# Reviewing replacements in a minibinder for a Bacillota 2'-5' RNA ligase

The starting design was a 66-residue minibinder directed at a 2'-5' RNA ligase from Bacillota. All structures and binding outcomes described here were computed, and none was measured.

Target sequence: MRDKFLCVMAQFDKETEEKLGRIYKQLLEAGFVGNQTPNLPYHITLGTFELEKENELKELLKKVASNTSKIQVTFNHIGLFGMEVLFAAPSVSHELLNIQENFNSSYANDLTWAPHATIIIDKPEVIQKAIPIVAQNFSSFSGYIESISLYEFWPTRFIVEEKLIH

Starting design: RYRKFIVYISKDEDGNFKLTFRFWYESDDGNDDYYLDDFVVYFDSDSPFDLVDVIAYFRRELELER

Computed backbone of the complex, before any changes:
């Protein structure tokens, strides 16, 4: 049985979702499907937590969202974790770091936070073939984080979404 | 001892590819010191296929050291 956990996510407005989705669509049209979680919106993970924190996190998301304006993000890199995860990487800004800090207290076992929006997950041999397709068509683009959400894994369960202000 | 790495792919002002490798190492002397190190590979090409051989080389080298 997989260990269950909670995940706090930054989610994007519709236009940003579509831009990220176009990257994946290029891969899909070339025959790359991937093993990423189905039916999950594109997101940047802000933190992961033990299940006991659910009620605490619901209150925290509400508080943070009510005090945080929408955050502009610029995706200017394609990134790879271990040749298994291909992602779009945003420039790190003060606003992005500031919202993540609210969720850092239970996120103690990582030396640095590397913000990323996963596009596709697959075996290294497959990801290696996907790189030229994504890289050839890549150009920098901007978007907005407009909400934060809480999910449980595994299996995936949506818990709450809180809209940022303005 | 052991390494993790991230590869970032971008284009420079002229449209040529740039790879940024970020890795860190665990100390062998029993301390849990982690070092984050970056280095950059510049290409004089906008061909995405030039990237693949370089990235594959670094993946193989890191896996052999694990």
């Amino acid at each position: 049985m997989r260990d269950k956990f909670l995940c706090v996510m930054a989610q994007f407005d519709k236009e940003t979702e579509e831009k990220l989705g176009r990257i994946y669509k290029q891969l899909l049209e070339a025959g790359f499907v991937g093993n990423q979680t189905p039916n999950l919106p594109y997101h940047i993970t802000l933190g992961t937590f033990e299940l006991e924190k659910e009620n605490e996190l619901k209150e925290l998301l509400k508080k943070v969202a009510s005090n945080t304006s929408k955050i502009q993000v610029t995706f200017n890199h394609i990134g790879l974790f271990g040749m298994e995860v291909l992602f779009a990487a945003p420039s790190v800004s003060h606003e992005l770091l500031n919202i993540q800090e609210n969720f850092n207290s239970s996120y103690a076992n990582d030396l640095t936070w590397a913000p990323h929006a996963t596009i596709i997950i697959d075996k290294p041999e497959v990801i290696q073939k996907a790189i030229p397709i994504v890289a050839q068509n890549f150009s920098s683009f901007s978007g907005y984080i407009e909400s934060i959400s809480l999910y449980e894994f595994w299996p995936t369960r949506f818990i709450v979404e809180e809209k940022l202000i303005h | 001892r052991y390494r993790k790495f991230i590869v970032y792919i971008s284009k420079d002002e002229d449209g040529n590819f740039k790879l940024t490798f970020r890795f860190w190492y665990e100390s062998d002397d029993g301390n849990d010191d982690y070092y984050l190190d970056d280095f950059v590979v510049y290409f004089d090409s906008d061909s995405p296929f030039d990237l693949v051989d370089v990235i594959a080389y670094f993946r193989r080298e890191l896996e052999l050291e694990r």

The binder's first strand ran along a target strand, with backbone hydrogen bonds from V7 to target L80 and from I9 to target I78. Binder I6, Y8 and S10 lay against target H77, F81, F87 and A89. Binder F17, P48, F49 and V52 covered the target helix spanning Q128 to Q136, while I55 and R59 reached target M83.

Each candidate carried one or two replacements and was compared with the template, the best design up to that point.

## P48A and F49L

Both binder loop residues rested on target P132, and P48 also met target Q136. The pair was predicted to leave the complex's stability about the same. A48 kept the proline's contacts, added target A135 and hydrogen-bonded to target Q136 through its backbone, while L49 lost steady contact. Gains and losses may have cancelled, and the template stayed.

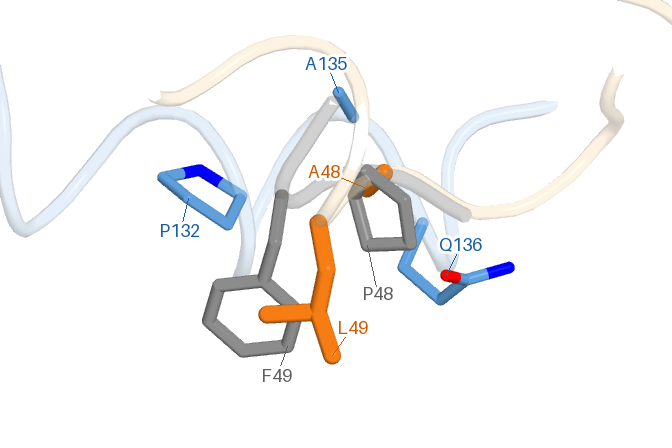
P48A and F49L beside target P132, A135 and Q136, with old side chains gray, new ones orange and target residues blue, as in all close-ups. The close-ups each come from a single predicted structure, whose polar contacts are dashed; the text counts only contacts that most of the models share.

## S10G and Y34G

S10, in the first strand, leaned on target H77; Y34, in the third, had no lasting target contact. Predicted stability hardly moved, so neither glycine was kept. G10 only grazed target N76 and H77, and G34 target L111, suggesting that the original side chains contributed little.

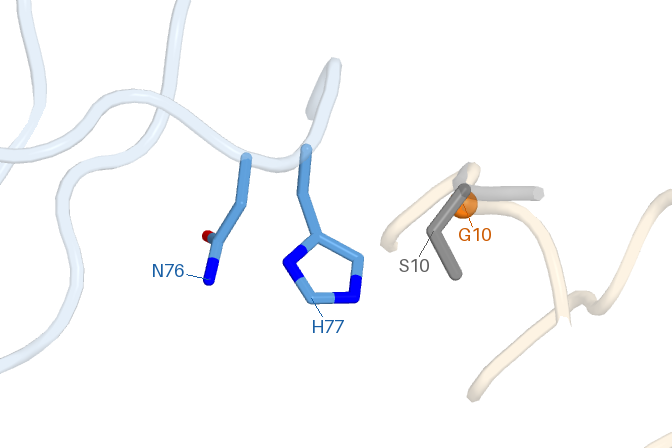
S10G near target N76 and H77.

## I6W and I9Y

In the first strand, I6 touched target F81, and I9 lay against its backbone partner, target I78. These replacements were predicted to destabilize the complex severely, and no reliable binding arrangement emerged. Larger rings may have crowded the strand pairing, although this candidate could not separate their effects.

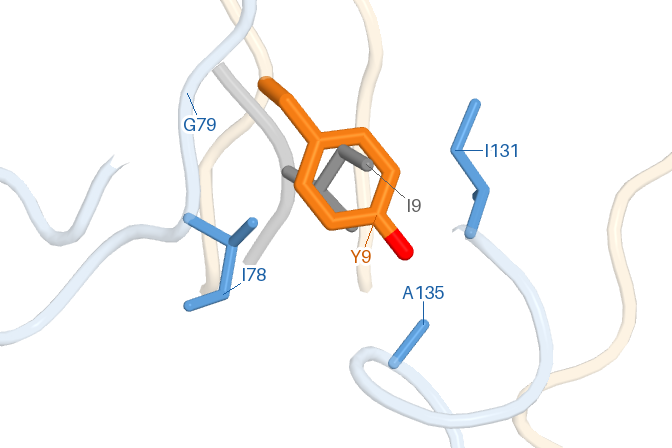
I9Y overlaid on the template's pose, with target I78, G79, I131 and A135.

## G30A and L51M

Loop residue G30 made no steady target contact, and helix residue L51 just brushed target I131 and A135. No appreciable change in stability was predicted, and the template was retained. A30 remained uninvolved and M51 made the same faint contacts, as might be expected of mild changes at the margin.

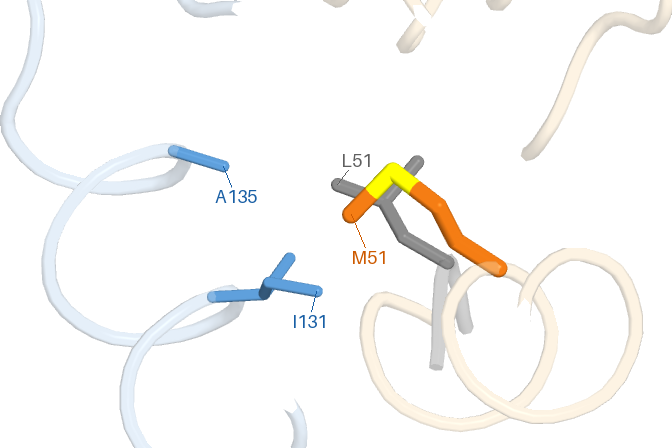
L51M beside target I131 and A135.

## P48Y

Here P48, lying against target P132 and Q136, was changed alone. Tyrosine was predicted to destabilize the complex. It touched the same residues, but binder F49 lost target P132 and I9 lost its packing against target I78. The bulky ring may have shifted the binder, at a cost that new hydrogen bonds from K11 did not repay.

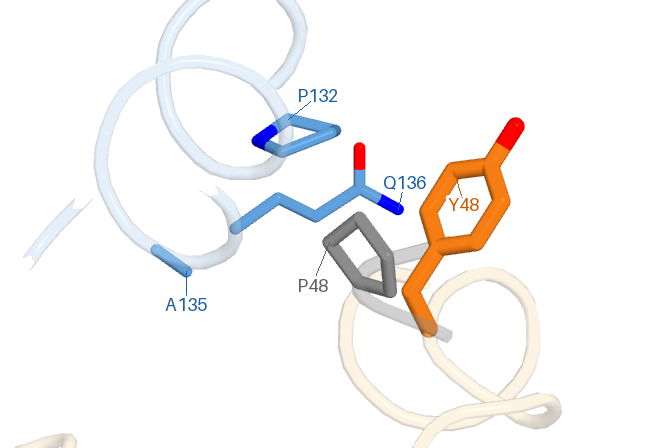
P48Y with target P132, A135 and Q136.

## F5Q and V52N

F5, in the first strand, skimmed target L80, F81 and G82, while helix residue V52 nestled among target Q128, I131 and P132. The candidate was predicted to destabilize the complex and could not be placed with confidence. A polar amide probably suited the largely nonpolar site of V52 poorly, though F5Q may have contributed.

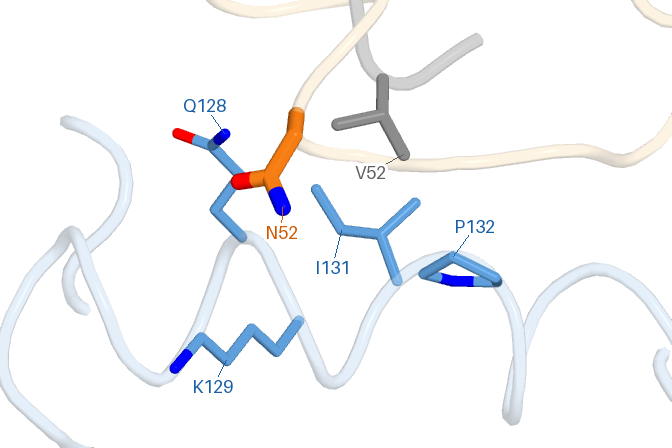
V52N overlaid on the template's pose, with target Q128, K129, I131 and P132.

## R59Y

R59 extended from the binder helix to target M83 and P124. This replacement was predicted to stabilize the complex, and the candidate became the template. Y59 lay against target G82 and M83, and binder Y35 picked up target L111. A flat ring plausibly covered the exposed glycine backbone better than a flexible, charged chain.

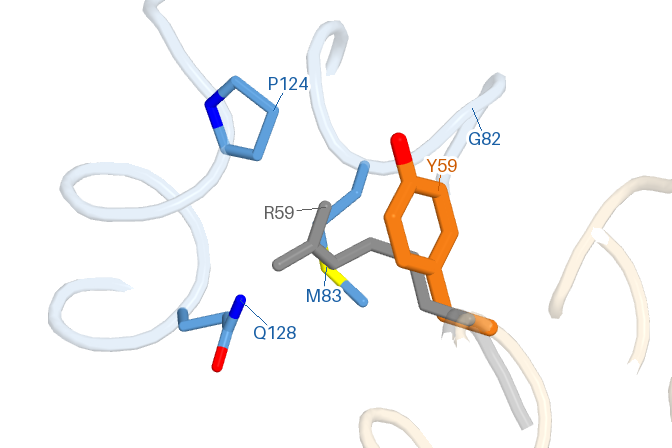
R59Y with target G82, M83, P124 and Q128.

## I9Q

I9 paired with target I78 and also met it through its side chain. Glutamine was predicted to destabilize the complex greatly, leaving no dependable pose. Since glutamine can make the same backbone bonds, the likely problem was a polar group placed in nonpolar surroundings.

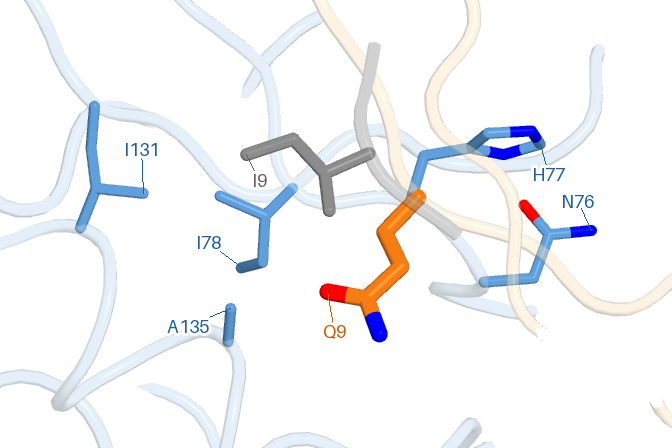
I9Q overlaid on the template's pose, with target N76, H77, I78, I131 and A135.

## W24Y and A56K

W24, in the second strand, lightly touched target L111 and T112, and helix residue A56 hardly reached target Q128. Together the replacements were predicted to stabilize the complex, and both entered the template. Y24 settled against target T112, as did binder Y34, while K56 lay along target Q128 and hydrogen-bonded to it. Lysine's reach and tyrosine's smaller ring could each have helped, but neither was tested alone.

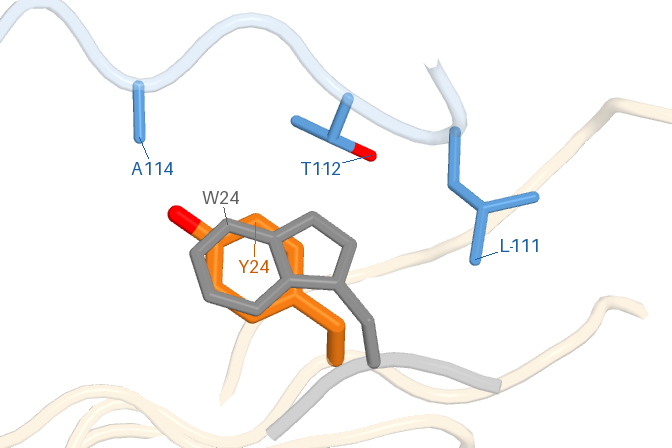
W24Y near target L111, T112 and A114.

## F5L and N31T

Neither F5 nor loop residue N31 held a steady target contact in this template. The prediction was that the pair would stabilize the complex, so both were carried forward. L5 merely grazed target L80 and G82, and T31 stayed out of contact. Elsewhere, Y24 traded target T112 for a hydrogen bond to the target L111 backbone, Y35 regained L111, F17 reached target Q136, and I9 eased away from the target I78 side chain. The benefit was probably indirect, as the replaced residues' own contacts did not explain it.

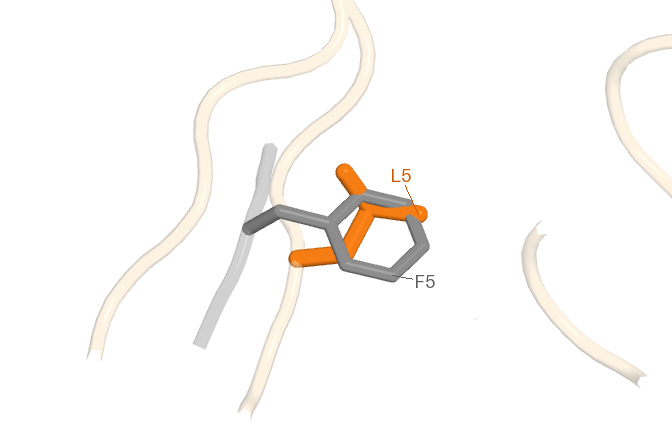
F5L, with no target residue close enough to be drawn.

## P48I

By now P48 had no persistent target contact. Isoleucine was predicted neither to stabilize nor to destabilize the complex noticeably, and was not adopted. I48 reached target P132 and Q136, but binder Y24 and Y35 let go of target L111, suggesting an even trade between patches.

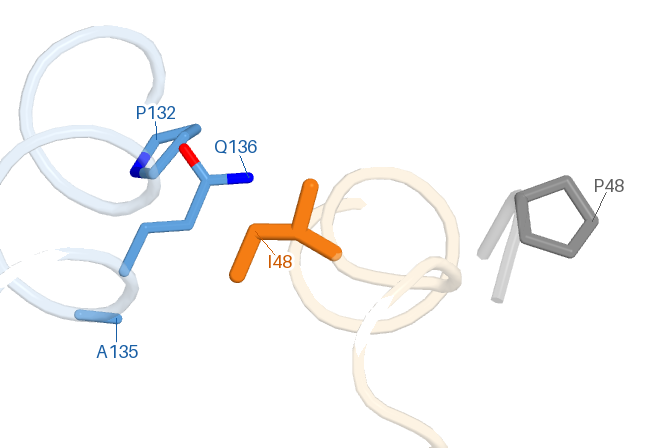
P48I with target P132, A135 and Q136, the template overlaid on the candidate's pose.

## K11Q

In the template, first-strand residue K11 hydrogen-bonded to the backbone of target Q136 and F138. Changing it was predicted to destabilize the complex. Q11 only brushed that region, and the binder's hold on target L111 also lapsed. Lysine's length and charge probably suited the carbonyls exposed at the end of the target helix.

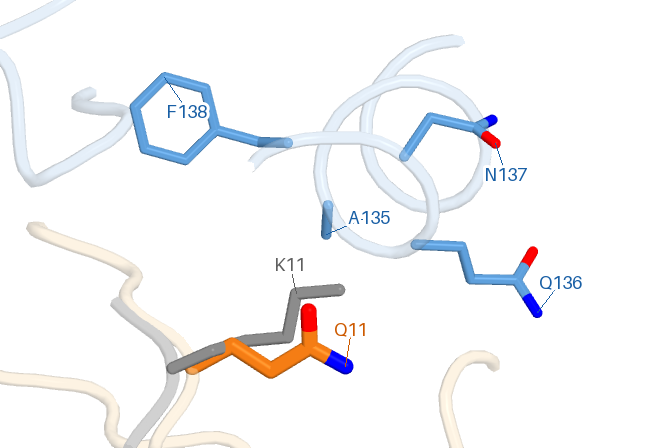
K11Q beside target A135, Q136, N137 and F138.

## Y59M

Y59 now both covered target G82 and hydrogen-bonded to its backbone. With methionine, the candidate was predicted to destabilize the complex. M59 still touched G82 but lacked the bond, and binder I55 lost target L80 and M83. Nonpolar contact alone seemed insufficient here.

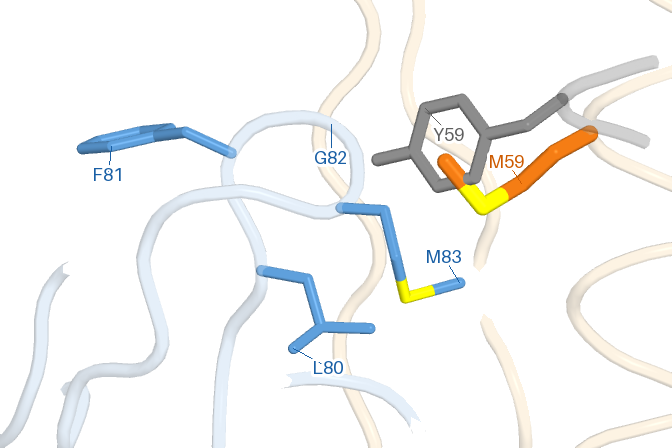
Y59M with target L80, F81, G82 and M83.

## Y35M

Y35, in the third strand, rested against target L111. The replacement was predicted to destabilize the complex. M35 found no steady partner, and the hydrogen bonds from Y24 to target L111 and from K11 to target F138 disappeared. A broad ring presumably met the leucine better than a flexible chain.

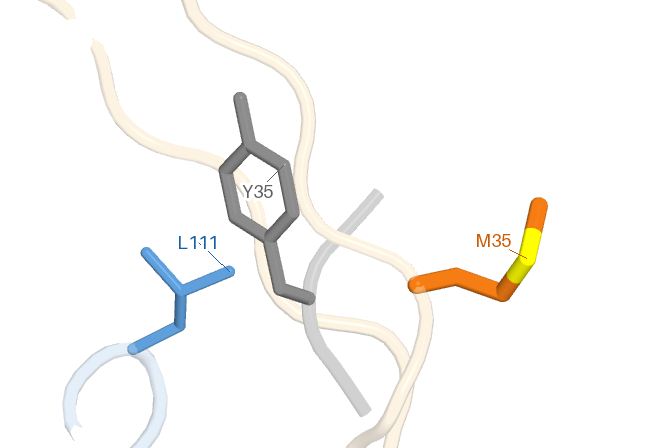
Y35M near target L111.

## Y35F and I55K

Y35 touched target L111, and helix residue I55 sat among target L80, M83 and I131. A large destabilization was predicted, with no trustworthy pose. Burying lysine's charge in that hydrophobic cluster was the likelier cause, although the loss of the tyrosine hydroxyl was not tested separately.

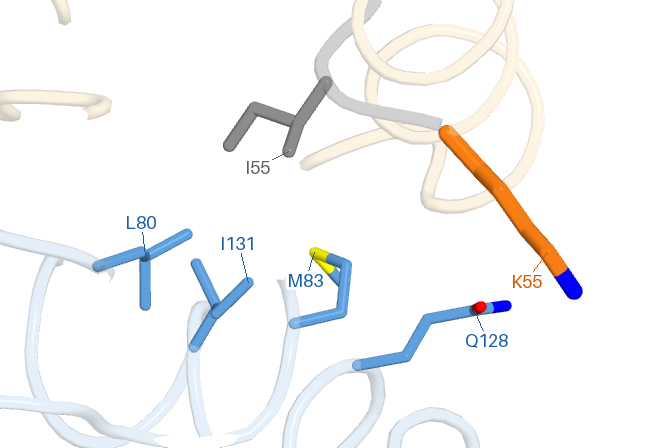
I55K with target L80, M83, Q128 and I131.

## E26R and P48I

Neither loop residue, E26 or P48, engaged the target steadily. Predicted stability was essentially unchanged, and the template stood. R26 only grazed target N109, and I48 reproduced the exchange of contacts seen with P48I alone, so the charge reversal apparently added little.

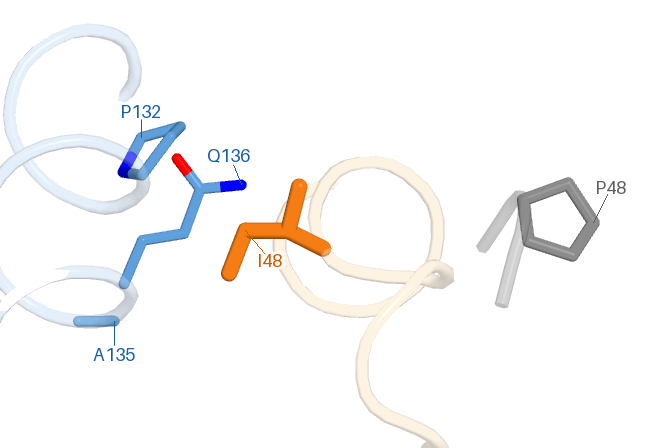
P48I with target P132, A135 and Q136, the template overlaid on this candidate's pose.

## Y59H

This replacement again concerned Y59, with its ring contact and hydrogen bond at target G82. Histidine was predicted to destabilize the complex. H59 kept the contact but not the bond, and binder V52 lost target P132. The shorter side chain probably could not place a polar group where tyrosine did.

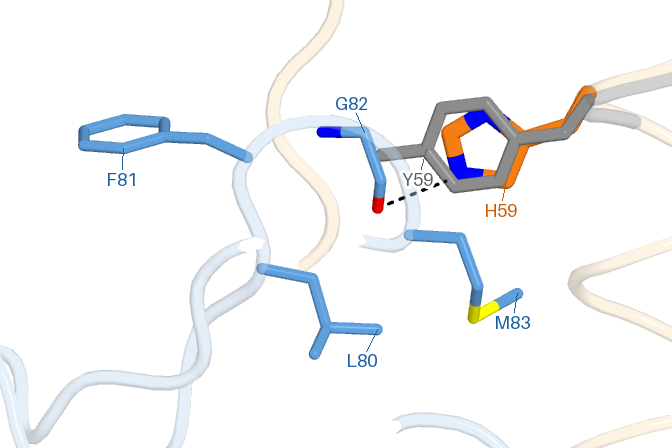
Y59H with target L80, F81, G82 and M83.

## I9N

In this template, the only steady contact of I9 was its backbone pairing with target I78. Asparagine was predicted to destabilize the complex sharply, and no credible pose was found. As with glutamine, a polar side chain seemed ill-suited to the space near target I78, I131 and A135, and asparagine also favors strands less than isoleucine does.

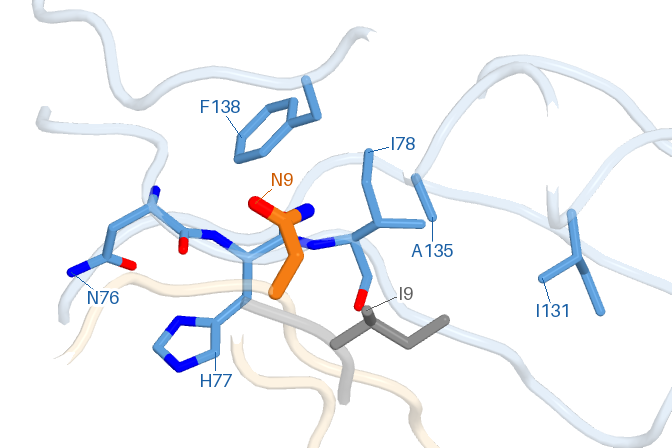
I9N overlaid on the template's pose, with target N76, H77, I78, I131, A135 and F138.

## F23Y and D32Y

F23, in the second strand, and D32, in a loop, both lacked steady target contacts. The two tyrosines were predicted to destabilize the complex. Y23 remained out of contact and Y32 just skimmed target L111, while K11 lost its hydrogen bonds and F17 lost target Q136. Those losses may account for the result, but their link to either replacement was unclear.

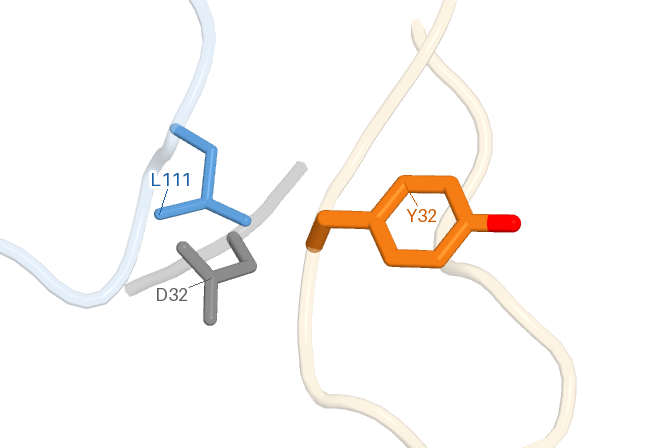
D32Y near target L111.

## The resulting design

The best design overall carried F5L, W24Y, N31T, A56K and R59Y. Its interface was modelled with confidence, and it was predicted to form a far more stable complex than the starting design.

Final design: RYRKLIVYISKDEDGNFKLTFRFYYESDDGTDDYYLDDFVVYFDSDSPFDLVDVIKYFYRELELER

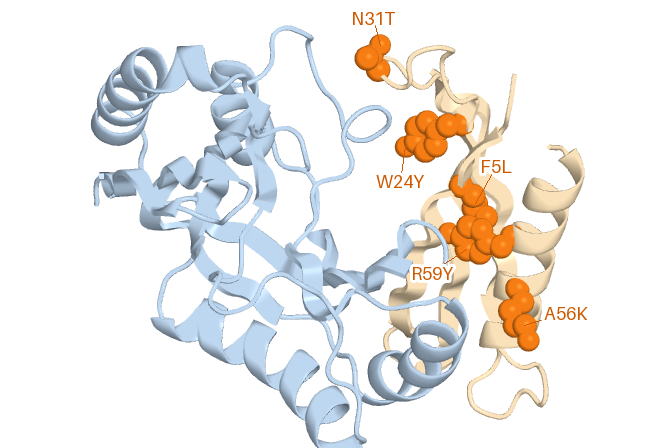
The whole final complex, with the target pale blue, the binder pale orange and side chains that differ from the start as orange spheres.

## What the predictions favor for this target

The predictions favored a binder strand paired through V7 and I9 with target L80 and I78, flanked by I6 against target F81 and Y8 against target H77, F87 and A89. Position 9 suited isoleucine, a branched hydrophobic residue; every candidate with an amide or a large ring there fared far worse. On the binder helix, nonpolar V52 and I55 covered target L80, M83, I131 and P132, and polar or charged replacements, though tested only in pairs, appear best avoided.

Around this core, the predictions favored long side chains able to hydrogen-bond to the target backbone: lysine at 11 for target Q136 and F138, and tyrosine at 59 for target G82, where arginine, methionine and histidine all did less well. Tyrosine at 35 was preferred to methionine against target L111. Y24 at target L111 and K56 at target Q128 were favored jointly, as were the peripheral L5 and T31. Position 48 tolerated proline, alanine or isoleucine but not bulky tyrosine, and added contact there brought no predicted gain.